The target was coenzyme PQQ synthesis protein D from Methylacidimicrobium.

Target sequence: MDIAKRERLERAGEAVSTEIDGAIVILQTEDGIYYQLDGVGRRIWELLEEPASLEALVSALVAEFEVDKNRCLADTEALLGELLERRLVRRVGDFR

Starting nanobody binder, numbered sequentially along the chain: QVQLVESGGGLVQAGGSLTLSCVASGRTFSTYAMGWFRQAPGKEREFVAAISARTGLKNYADSVKGRFTISRDDAKNTVYLQMNSLKPEETAVYYCAALGGGSNYPEPEVYDYWGQGTQVTVSS

All structures and effects on binding reported here were computed, not measured.

## Round 1

The binder edits were A to S at position 53, L to T at 99 and N to T at 104. Only N104 had steadily contacted the target, through a backbone hydrogen bond to R86. Under these edits, predicted binding was worse. No reliable complex emerged, leaving the cause unclear.

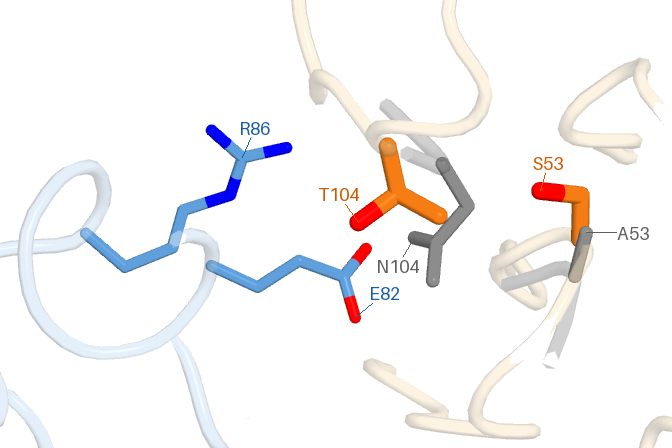
Edits N to T at 104 and A to S at 53 (old side chains gray, new orange), with target E82 and R86 (blue). In every panel, a dashed line is a polar contact in that particular model; the description keeps to bonds found in a majority of the models.

## Round 2

In CDR2, L to F at position 57 accompanied K to R at 58. L57 had rested against target Y35, L37, E82 and R86; K58 had paired backbones with Q36 and formed a salt bridge with D38. Once both edits were in, predicted affinity was lower. The binder's placement became uncertain; the rigid ring may have fitted poorly.

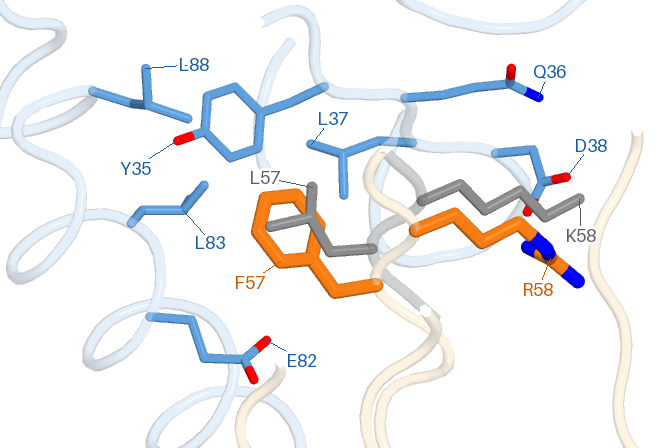
Edits L to F at 57 and K to R at 58, with target Y35, Q36, L37 and D38.

## Round 3

The edits were T to I at position 55 and S to N at 103. T55 had contacted target helix residues A78 and L79 and hydrogen-bonded to E82, while S103 had bonded to E85. The variant behaved as a compromised binder in the model. Its pose was unresolved, although isoleucine lacks threonine's hydrogen-bonding hydroxyl.

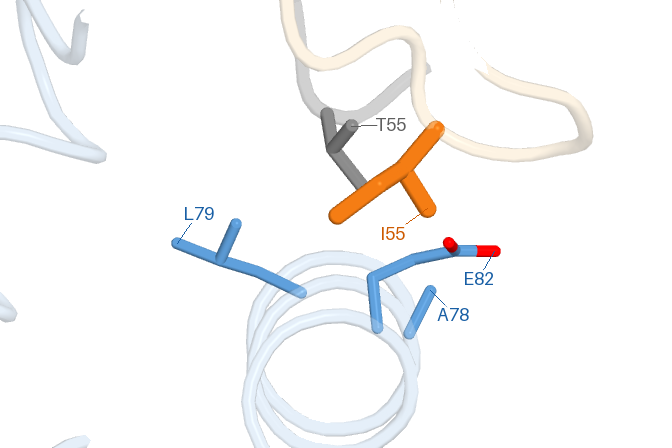
Edit T to I at 55, with target A78, L79 and E82.

## Round 4

This round combined A to G at position 53, L to M at 57 and Y to G at 105. A53 had no steady partner, L57 had bridged the target's strand and helix, and Y105 had hydrogen-bonded to target E85. With these edits, engagement was predicted to be impaired. No dependable pose resulted; the glycines may have loosened the loops.

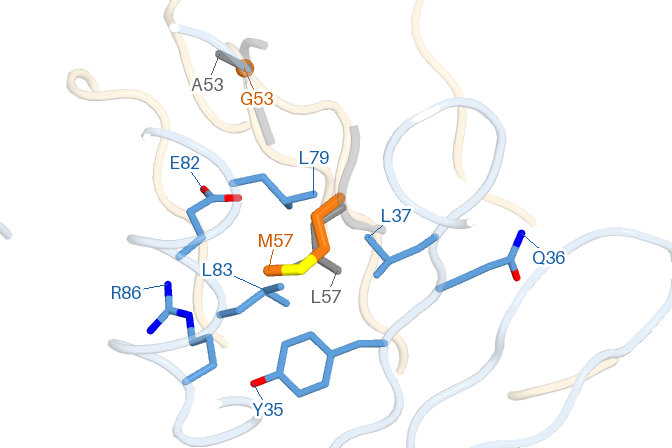
Edits L to M at 57 and A to G at 53, with target Y35, L37 and E82.

## Round 5

S to W at position 52 and N to W at 104 replaced residues hydrogen-bonded to target E82 and R86, respectively. Under this pair, modelled binding was worse. The binder could not be placed reliably, perhaps because the large rings crowded the helix.

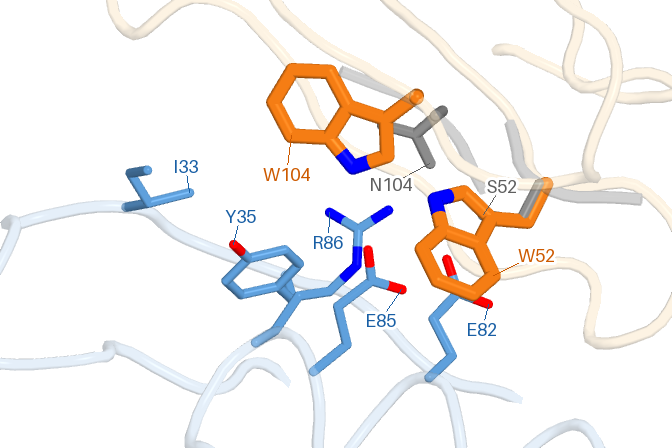
Edits S to W at 52 and N to W at 104, overlaid on the earlier pose, with target E82 and R86.

## Round 6

The edits were R to M at position 54, T to R at 55 and K to I at 58. R54 and K58 had formed salt bridges with target D75 and D38, and T55 had bonded to E82. Once these were introduced, expected affinity was lower. The geometry was uncertain, but neither hydrophobic replacement could form a salt bridge.

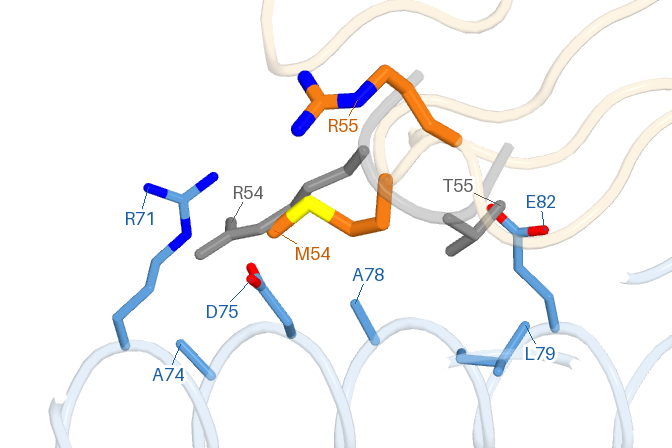
Edits R to M at 54 and T to R at 55, with target D75, L79 and E82.

## Round 7

L to Q at position 57, K to P at 58 and N to H at 59 altered the stretch along the target strand, where N59 had grazed I33 and Y34. The variant was modelled as a poorer binder. No clear pose emerged; proline, lacking an amide hydrogen, may have disrupted backbone pairing with target Q36.

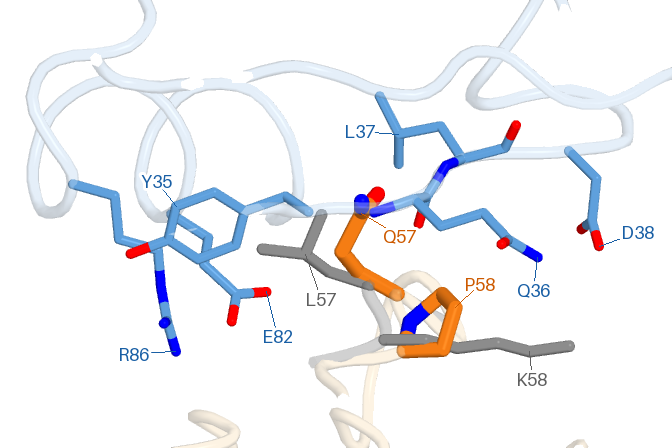
Edits L to Q at 57 and K to P at 58, overlaid on the earlier pose, with target Y35, Q36 and L37.

## Round 8

R to Y at position 54 and N to T at 104 changed the partners of target D75 and R86. With both, predicted engagement was impaired, and the starting sequence remained the best design so far. The complex was poorly defined; losing the charge opposite D75 possibly contributed.

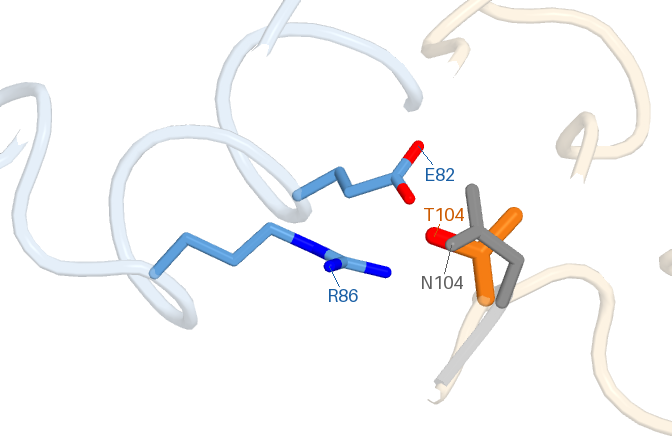
Edit N to T at 104, overlaid on the earlier pose, with target E82 and R86.

## Round 9

The edits were N to A at position 59, N to S at 104 and V to L at 110. N59 had brushed target I33 and Y34, N104 had bonded to R86, and V110 had no steady contact. Under these edits, predicted binding was far better, and all three were carried forward.

A59 settled against target Y35, S104 made backbone hydrogen bonds to E82 and R86, and L110 found no steady partner. Binder F47 and T55 gained packing against target I33 and E82, respectively, and binder D62 hydrogen-bonded to Y34, although L57 lost R86. A small nonpolar residue at 59 may have allowed a closer fit, but no edit was isolated.

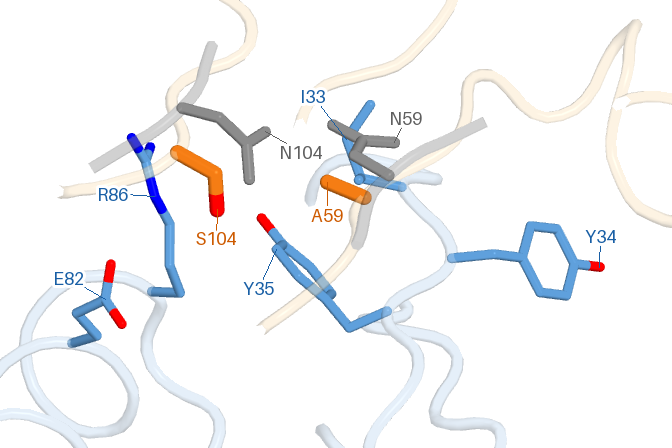
Edits N to A at 59 and N to S at 104, with target Y35, E82 and R86.

## Round 10

T to D at position 55 accompanied K to S at 58. T55 had engaged target A78, L79 and E82, and K58 the backbone of Q36. Once both were in, predicted affinity was far lower than for the best design so far. S58 kept the backbone bond, whereas D55 only grazed L79. A carboxylate probably suited this nonpolar patch beside acidic E82 poorly.

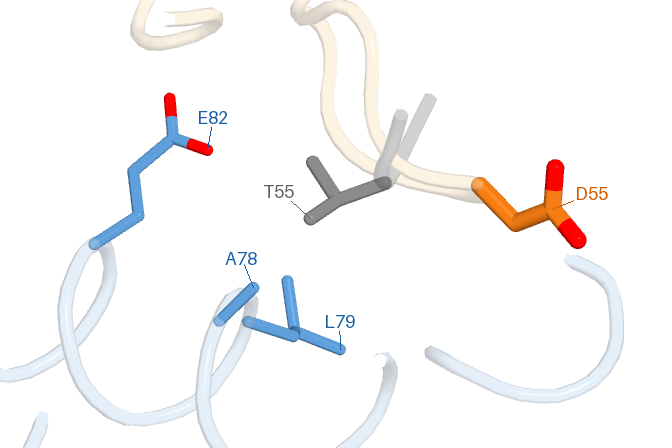
Edit T to D at 55, with target A78, L79 and E82.

## Round 11

S to N at position 52 and T to I at 55 replaced hydrogen-bond partners of target E82. The variant behaved as a severely compromised binder in the model. N52 kept its bond, but I55 lay against target V40, D75 and L79 without one, and binder P106 lost target I33. The missing hydroxyl at 55 may have mattered.

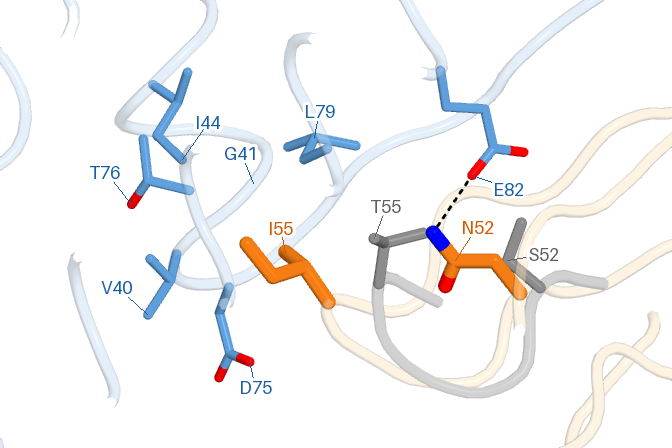
Edits T to I at 55 and S to N at 52, with target V40, D75, L79 and E82.

## Round 12

The edits were S to G at position 52, G to I at 56 and L to S at 57. S52 had bonded to target E82, G56 had skimmed Q36, and L57 had contacted Y35, L37 and E82. With these, engagement was predicted to be greatly impaired. No trustworthy pose remained, plausibly because a hydroxyl and a hydrophobic anchor disappeared together.

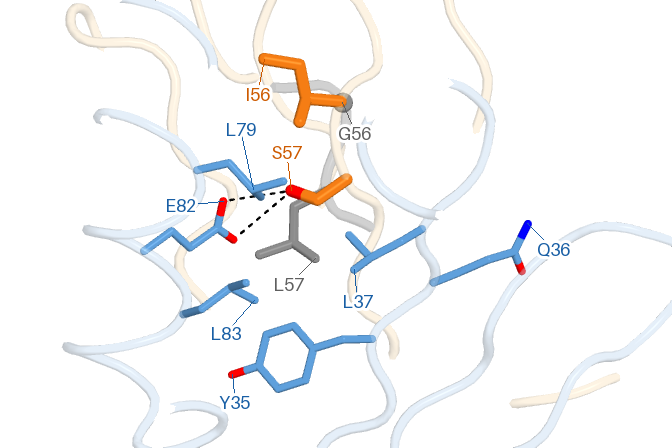
Edits L to S at 57 and G to I at 56, with target Y35, Q36 and L37.

## Round 13

This round combined K to E at position 58, A to I at 59 and Y to N at 105. K58 had paired with target Q36, A59 had met Y35, and Y105 had engaged E85 and R86. Under these edits, computed binding was far worse. E58 kept its backbone bond but lay near target D38, I59 contacted I33 and Y35, and N105 merely brushed R86. Charge repulsion and lost aromatic packing were plausible causes.

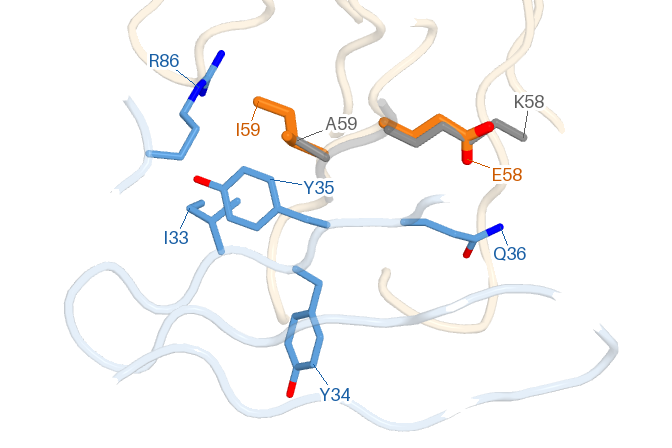
Edits A to I at 59 and K to E at 58, with target I33, Y35 and Q36.

## Round 14

T to Q at position 55 came with G to L at 102. T55 had gripped the target helix, while G102 had grazed E82. Once both were present, expected affinity was much lower. Q55 retained only target L79, L102 made glancing contact with A78 and E82, and binder S103 lost its packing against E82. The larger side chains may have displaced the loops.

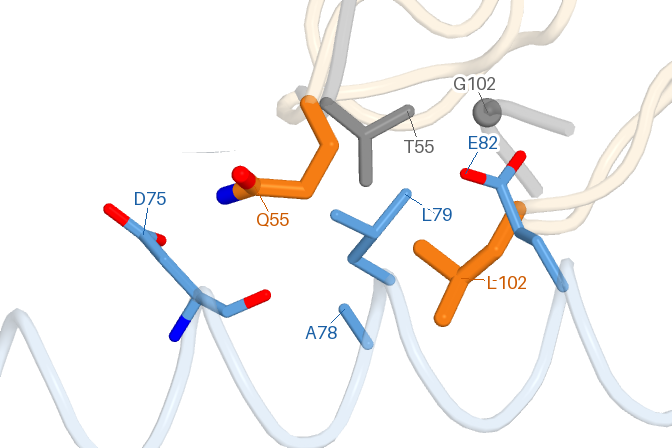
Edits T to Q at 55 and G to L at 102, with target A78, L79 and E82.

## Round 15

The edits were T to N at position 55, Y to R at 105 and E to D at 107. T55 and Y105 had hydrogen-bonded to target E82 and E85, and E107 had formed a salt bridge with R86. The variant was modelled as a weaker binder. R105 formed a salt bridge with E85 but lay against like-charged R86, D107 lost contact, and N55 only skimmed A78 and L79. These costs apparently outweighed the new bridge.

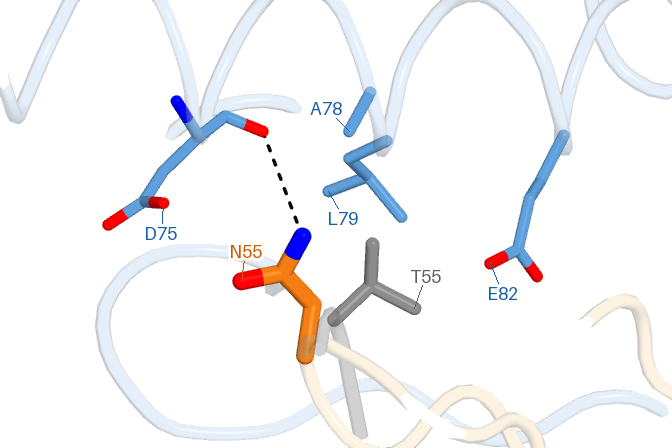
Edit T to N at 55, with target A78, L79 and E82.

## Round 16

R to S at position 54 joined L to M at 57 and A to N at 59. R54 had engaged target A74 and D75, while L57 and A59 had shared Y35. With these edits, predicted engagement was severely impaired. Placement was uncertain; losing the D75 salt bridge or restoring polar N59 could have contributed.

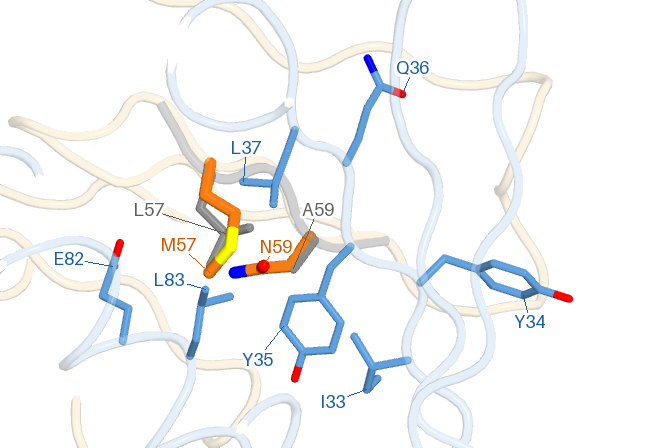
Edits L to M at 57 and A to N at 59, with target I33, Y35 and L37.

## Round 17

L to M at position 57 was paired with S to N at 104. L57 had contacted target Y35, L37 and E82, and S104 had bonded to E82 and R86. Under this pair, predicted binding was better, and both edits were kept. M57 rested on Y35 and L37, while N104 only brushed Y35, E82 and R86. These contacts did not explain the gain. Flexible methionine may have fitted better, in which case the losses in rounds 4 and 16 reflected its companion edits.

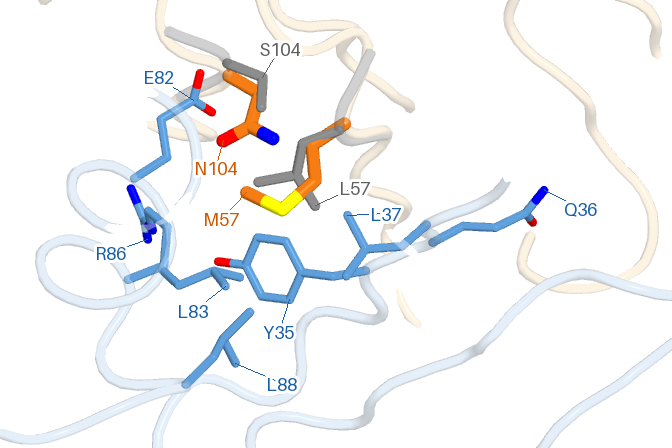
Edits L to M at 57 and S to N at 104, with target Y35, L37, E82 and R86.

## Round 18

The edits were T to E at position 55, S to R at 103 and Y to W at 105. T55 had held target A78, L79 and E82, S103 had grazed E82 and E85, and Y105 had engaged E85 and R86. Once these were in, predicted affinity was far lower. R103 gained a salt bridge with E85, W105 kept the packing without the hydrogen bond, and E55 lost steady contact, possibly repelled by E82.

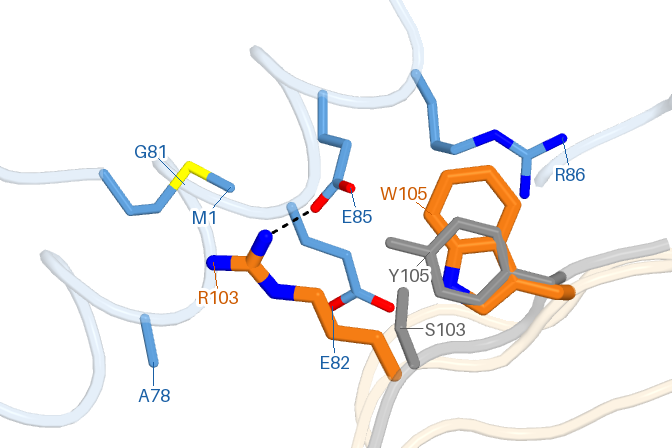
Edits S to R at 103 and Y to W at 105, with target G81, E82, E85 and R86.

## What the predictions favored

The overall best design, from round 17, was predicted to bind far better than the start. It carried L to M at position 57, N to A at 59 and V to L at 110.

Final sequence: QVQLVESGGGLVQAGGSLTLSCVASGRTFSTYAMGWFRQAPGKEREFVAAISARTGMKAYADSVKGRFTISRDDAKNTVYLQMNSLKPEETAVYYCAALGGGSNYPEPELYDYWGQGTQVTVSS

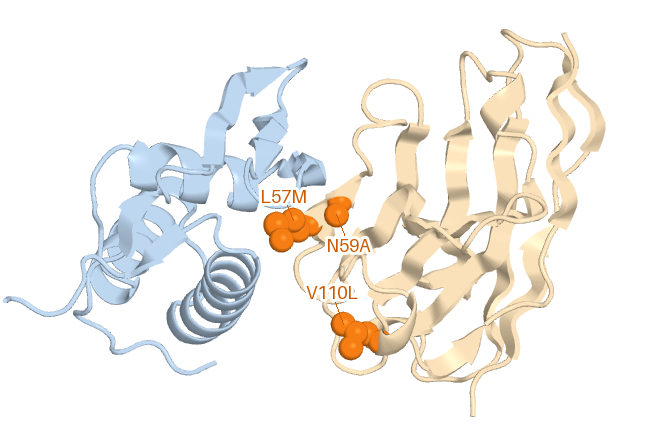
The final complex, with the target pale blue, the binder pale orange and side chains differing from the start as orange spheres.

Along the target strand, the predictions favored backbone pairing of binder K58 and Y60 with Q36 and Y34, a flexible hydrophobic residue at 57 against Y35 and L37, and a small nonpolar one at 59. Binder framework residue F47 covered target I33, while D62 and K65 met Y34.

Along the target helix, they favored small hydroxyl-bearing residues, binder S52 and T55, for bonding to E82, with T55 also covering A78 and L79. Binder Y105 supplied a ring against E85 and R86 and a hydrogen bond to E85.

Because edits always came in groups, single-position preferences remained inferences. The predictions argued against replacing S52, T55 or Y105, against polar or aromatic residues at 57, against proline at 58, and against acidic side chains facing target E82 or D38.